# Shaping a nanobody against a bacterial HIT domain

The target is a bacterial HIT domain-containing protein, possibly one domain of a longer chain.

Target sequence: MQECIFCKIIKKESPANIVFEDNVCSVFSPLNPITRGHVLIIPKVHFRDIFDIDTDILTQTISRAQKIAQDIINKNKATGVNLLHASGKDAQQSVFHFHFHLVPRYPNDGLDLWLKNKL

Starting nanobody: QVQLQESGGGLVQPGGSLRLSCAASGSISSFTNLGWYRQDPGKGRELVALINSGDGIYYAGSVKGRFTISRDNAKNTVYLEMSSLKPEDTAVYYCNAARALYPPGVERFWGQGTQVTVSS

The predicted pose of the binder on its target:
Amino acid sequence: MQECIFCKIIKKESPANIVFEDNVCSVFSPLNPITRGHVLIIPKVHFRDIFDIDTDILTQTISRAQKIAQDIINKNKATGVNLLHASGKDAQQSVFHFHFHLVPRYPNDGLDLWLKNKL
Amino acid sequence: QVQLQESGGGLVQPGGSLRLSCAASGSISSFTNLGWYRQDPGKGRELVALINSGDGIYYAGSVKGRFTISRDNAKNTVYLEMSSLKPEDTAVYYCNAARALYPPGVERFWGQGTQVTVSS
Repeated sequence: MQECIFCKIIKKESPANIVFEDNVCSVFSPLNPITRGHVLIIPKVHFRDIFDIDTDILTQTISRAQKIAQDIINKNKATGVNLLHASGKDAQQSVFHFHFHLVPRYPNDGLDLWLKNKL
Repeated sequence: QVQLQESGGGLVQPGGSLRLSCAASGSISSFTNLGWYRQDPGKGRELVALINSGDGIYYAGSVKGRFTISRDNAKNTVYLEMSSLKPEDTAVYYCNAARALYPPGVERFWGQGTQVTVSS
């Protein structure tokens, strides 16, 4: 099996800038961050998406997202965050290991990460 | 479809050990996650331990260091080795298996449970 890149990062078989790690989650910078402090938050046990993740693990993962968001407000002077998740190819999920993008936001940062009507 | 059967529960004194087994009627290598949950009457269900097909493992904080989850793919069985048992470990223990189908599909299977009672 070609292995999941996030699982390789958890096993220390591929490099990553680990920002935080505990017994449930690993938190690290994506290859192409879109704002200062942009991180990925992943459970250390492999789940594909929101449909197969264990509910207790999901709850603990989003709790870590809350903690990281609070730290970013304090440390980086961010004025908001987007917490993003995609489940499925048609939702543009590119790595099939459950993860949140946590994207810090700053005044006039020029990003448009919100929903649009498209037909 | 796949049936899961737990065994190995029973009455044990505090500090004792038990080994729970969960035998599957089919190959366990097809499941993405295998796990043990427990439930007391009148309380919610608690995830105890989880093992992923890539050998990622999770333990609840209350059992870490005392319980060990493992699997034997040749025997289609998952195990929970429980040591240093405490009265608060008293519960019905359930085996759970989940496998991903074509997205968004997922299958989940539960055993019927095995009682563990830790009492002097």

The site centres on the target's loop from Lys44 to Asp54, flanked by the helical residues Asp56, Ile57 and Gln60. The nanobody meets it with all three CDR loops and part of its framework, numbered here sequentially along the chain.

All structures and outcomes are computed: a model's rating of the predicted interface judges each variant, and nothing is measured. Each substitution is made in the template, the best design so far.

## Leu101→Tyr

What does an aromatic ring do at this CDR3 position? The variant ranks lower. Leu101 hydrogen-bonds through its backbone to the target's Arg48, while tyrosine leaves the model without a reliable binding arrangement. The ring may disturb the loop.

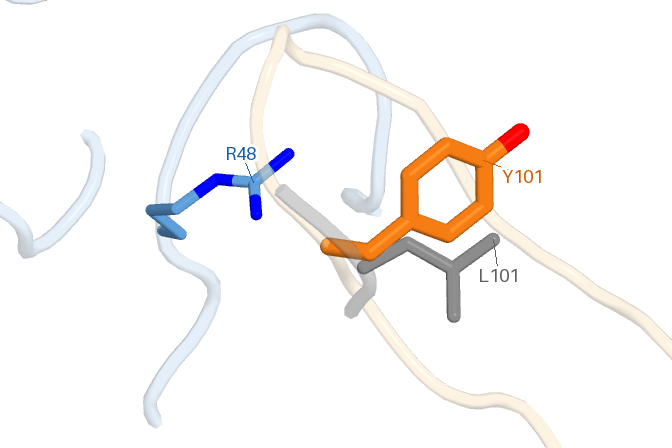
Leu101→Tyr near the target's Arg48, with the old side chain gray, the new one orange and target residues blue. The close-ups each come from a single predicted structure, whose polar contacts are dashed; the discussion ignores those that don't recur across predictions.

## Gly54→Leu

What if this CDR2 glycine gains a side chain? Predicted binding is unchanged. Glycine only grazes the target's Lys11, whereas leucine rests against its Cys7 and His46. The added contact brings no clear benefit, and glycine stays.

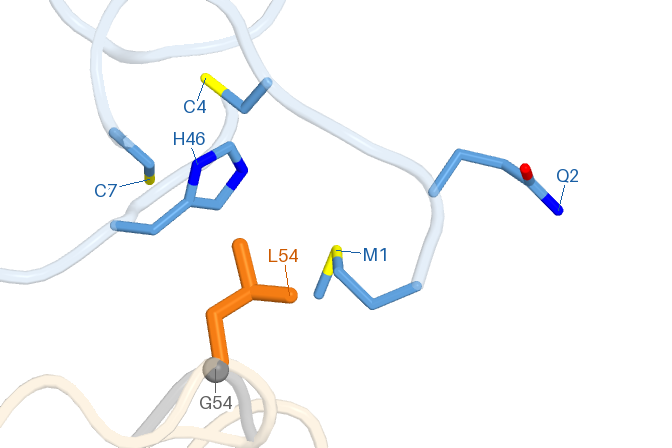
Gly54→Leu with the target's Cys4, Cys7 and His46.

## Val106→Leu

How does one extra carbon fare in CDR3? Predicted binding is greatly reduced. Val106 nestles against the target's Phe51 and Asp52, but with leucine no dependable complex emerges. Both are hydrophobic, so valine's short, branched shape probably matters.

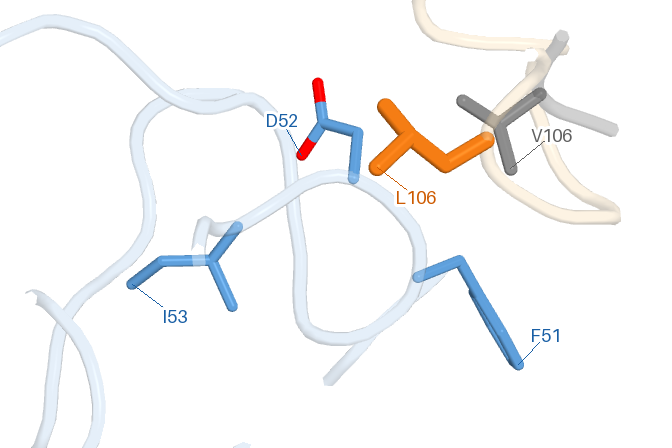
Val106→Leu, overlaid on the earlier pose, with the target's Phe51, Asp52 and Ile53.

## Arg108→Lys

Can one positive residue replace another in CDR3? The substitution is predicted to be harmless, though it is not adopted. Arg108 hydrogen-bonds to the backbone of the target's Phe51 and Asp52, while lysine makes no lasting contact. Those bonds appear dispensable.

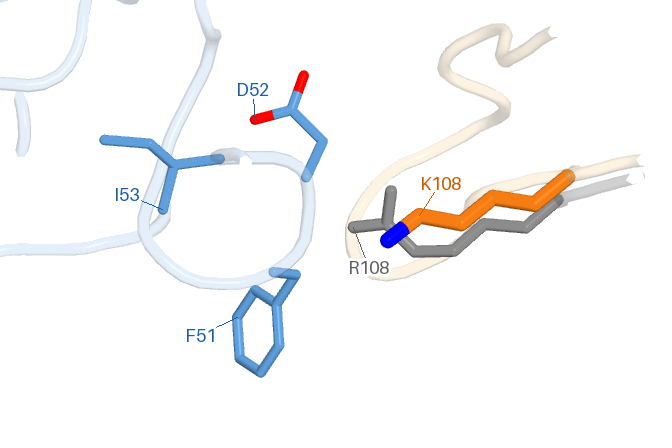
Arg108→Lys with the target's Phe51, Asp52 and Ile53.

## Leu101→Phe

What about a ring without tyrosine's hydroxyl? This variant is a poorer predicted binder. The backbone bond to the target's Arg48 fades to a faint contact. The binder's Ala100 gains packing against Asp52, but its Pro103 and Pro104 lose their hold on Arg48, and Arg108 its bond to Phe51. Either ring seems to unsettle CDR3.

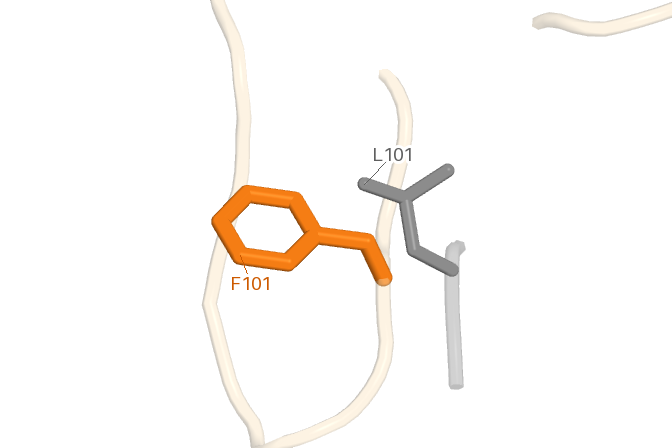
Leu101→Phe, with no target residue close enough to be drawn.

## Pro104→Trp

Would a broad ring suit this CDR3 position, beside the target's Phe51? The variant is inferior by the score. Tryptophan still lies against Phe51 but loses proline's backbone bond to the target's Arg48. The binder's Pro103 also leaves Arg48, and Arg108 its bond to Phe51, suggesting that proline shapes the surrounding loop.

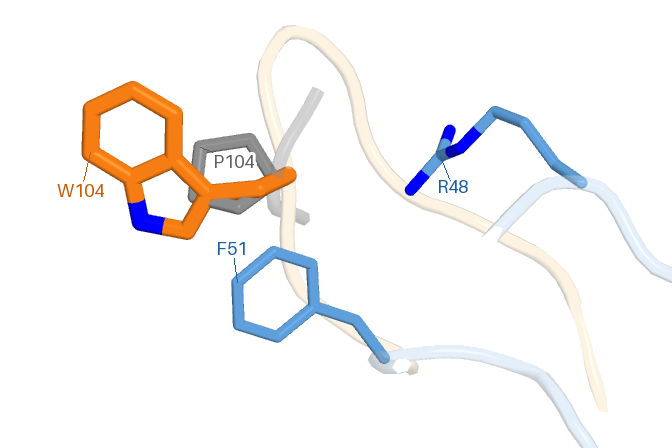
Pro104→Trp with the target's Arg48 and Phe51.

## Asn52→Met

What happens when this polar CDR2 residue becomes hydrophobic? The variant ranks far lower. Asn52 sits against the target's Val45, which might seem to suit methionine, yet the model finds no convincing placement for the variant. The longer side chain may lack room.

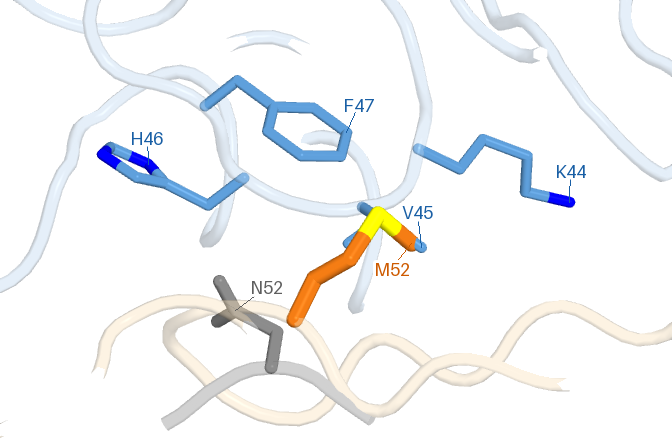
Asn52→Met, overlaid on the earlier pose, with the target's Lys44, Val45, His46 and Phe47.

## Asn33→Arg

How does a long, positive side chain fare in CDR1? Predicted binding is improved, and the variant becomes the template. Asn33 touches the target's Phe47 and hydrogen-bonds to the His46 backbone. Arginine gives up that bond but keeps Phe47 and reaches the target's Asp52, forming a salt bridge and a hydrogen bond to its backbone. Pairing with this acid plausibly explains the gain.

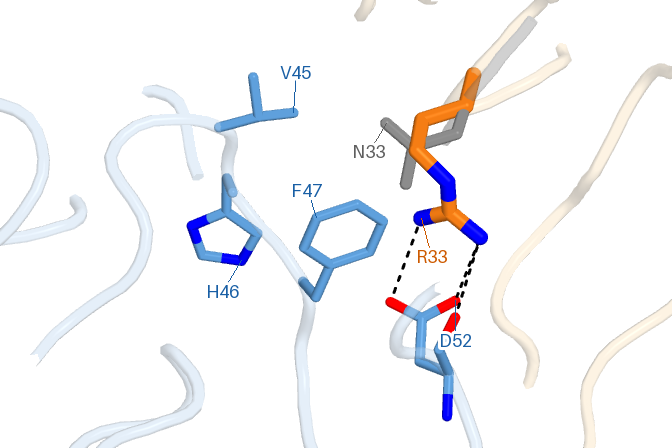
Asn33→Arg with the target's His46, Phe47 and Asp52.

## Ala100→Val

Does a little more bulk matter here in CDR3? The variant ranks about level, so alanine remains. Both residues merely brush the target's Arg48 and Asp52, and the added methyl groups apparently find nothing to grip.

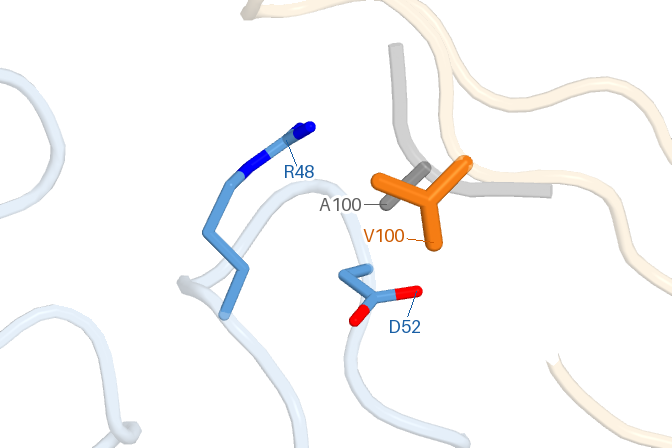
Ala100→Val with the target's Arg48 and Asp52.

## Pro104→Gly

What if this proline gives way to the most flexible residue? The substitution is predicted to be harmful. The backbone bond to the target's Arg48 and the packing against Phe51 dwindle to slight contacts. The binder's Pro103 again leaves Arg48, and Arg108 loses its bond to Asp52. Since larger and smaller replacements both rank lower, proline's rigidity is probably what counts.

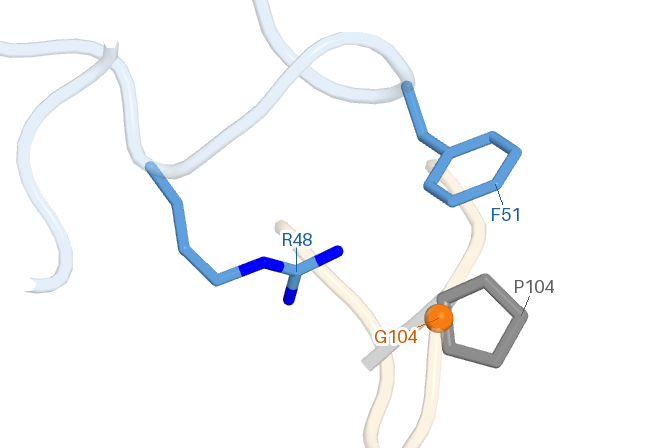
Pro104→Gly with the target's Arg48 and Phe51.

## Tyr58→Glu

Can an acid take this CDR2 tyrosine's place? The variant is a much poorer predicted binder. Tyr58 leans on the target's Ile57 and hydrogen-bonds to Gln60, whereas glutamate yields no trustworthy complex. Putting a charge in place of a ring beside a hydrophobic residue is probably costly.

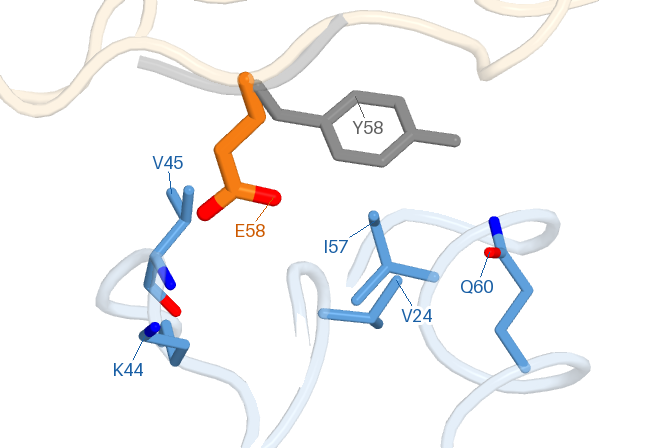
Tyr58→Glu, overlaid on the earlier pose, with the target's Val24, Ile57 and Gln60.

## Tyr58→Trp

And a larger aromatic at the same position? Predicted binding is reduced. Tryptophan keeps the target's Ile57, adds Val45 and hydrogen-bonds to the Asn23 backbone, but loses Gln60. Tyrosine's combination of ring and well-placed hydroxyl seems to fit better than either replacement.

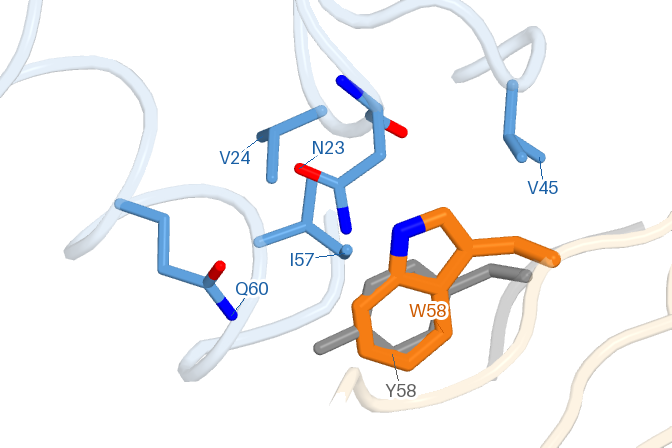
Tyr58→Trp with the target's Asn23, Val45, Ile57 and Gln60.

## Pro103→Thr

How does CDR3's other proline respond to substitution? The variant is superior by the score and becomes the template. Proline simply rests on the target's Arg48, while threonine hydrogen-bonds to Arg48 and Asp49 and packs against Phe51 and Gly88. The binder's Ala100 gains contact with Asp52, although Leu101 loses its backbone bond to Arg48. A small side chain bearing a hydroxyl seems well matched to this partly charged patch.

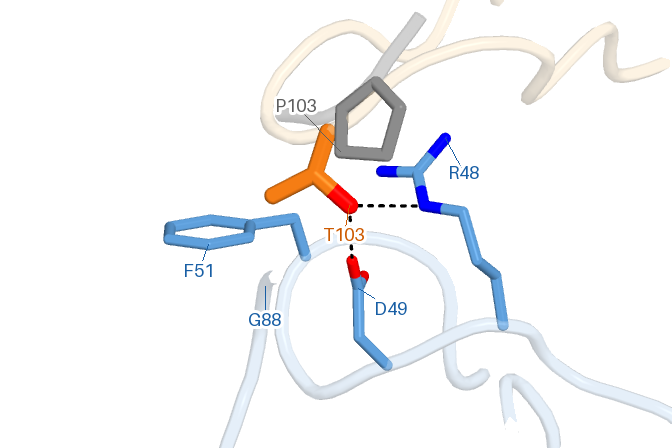
Pro103→Thr with the target's Arg48, Asp49, Phe51 and Gly88.

## Tyr102→Pro

What follows from stiffening the neighbouring CDR3 position? Predicted binding is essentially unchanged, and tyrosine stays. Either residue only skims the target's Arg48. Elsewhere, the binder's Leu101 regains its bond to Arg48 and framework Leu47 meets Asp54, while Ala100 leaves Asp52. These shifts may offset one another.

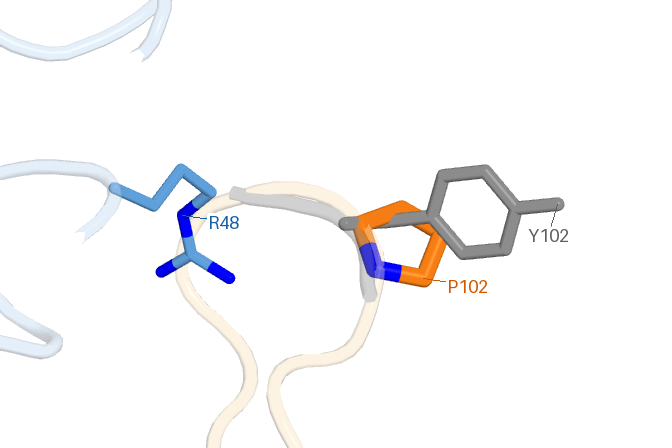
Tyr102→Pro with the target's Arg48.

## Gly56→Gln

What does an amide side chain do at this CDR2 position? The substitution is predicted to be helpful and is carried forward. Glycine hardly reaches the target's Val45. Glutamine packs against it and hydrogen-bonds to the backbone of Lys44 and His46, probably because an amide can both donate and accept such bonds. The binder's Arg33, Leu47 and Asn52 also gain packing against the target's Asp52, Asp54 and Met1, respectively.

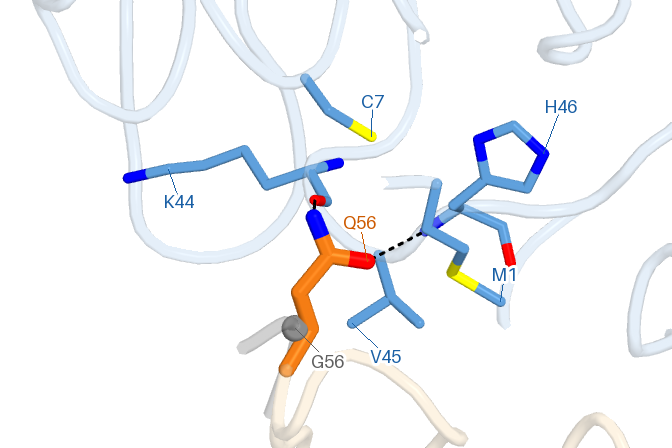
Gly56→Gln with the target's Lys44, Val45 and His46.

## Gln56→Arg

What if that glutamine becomes positively charged? The variant ranks lower, so glutamine is retained. Arginine lies against the target's Lys44 and Val45, but loses the backbone bonds and brings its charge close to that of Lys44. The binder's Arg33 and Asn52 also lose their new packing. Repulsion and the missing bonds probably both contribute.

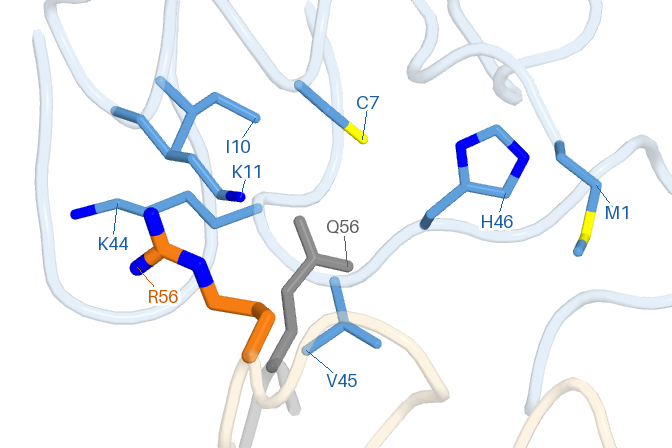
Gln56→Arg with the target's Lys44, Val45 and His46.

## What this target wants

The best design carries Asn33→Arg, Pro103→Thr and Gly56→Gln. It ranks far higher than the start, and its interface is predicted with confidence.

Final sequence: QVQLQESGGGLVQPGGSLRLSCAASGSISSFTRLGWYRQDPGKGRELVALINSGDQIYYAGSVKGRFTISRDNAKNTVYLEMSSLKPEDTAVYYCNAARALYTPGVERFWGQGTQVTVSS

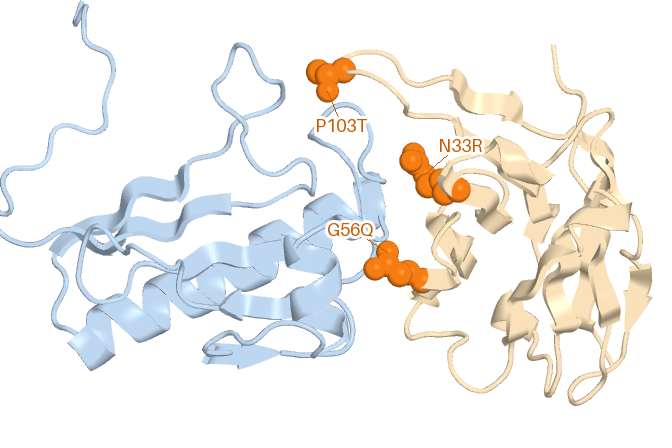
The final complex, with the target pale blue, the binder pale orange and side chains that differ from the start as orange spheres.

The predictions favor polar side chains matched to specific partners: the binder's Arg33 paired with the target's Asp52, Gln56 bonding to the backbone around Val45, and Thr103 engaging Arg48 and Asp49.

They also favor keeping the binder's rigid Pro104 and compact Val106 against the target's Phe51, its Tyr58 against Ile57 and Gln60, and its short Asn52 and non-aromatic Leu101. The binder's Tyr37, Leu47 and Leu50 contact the target but are untested, while positions 54, 100, 102 and 108 tolerate the substitutions tried without gain.

The predictions argue against aromatic rings at binder position 101, longer side chains at 52 and 106, replacing Pro104 or Tyr58, and a positive charge beside the target's Lys44.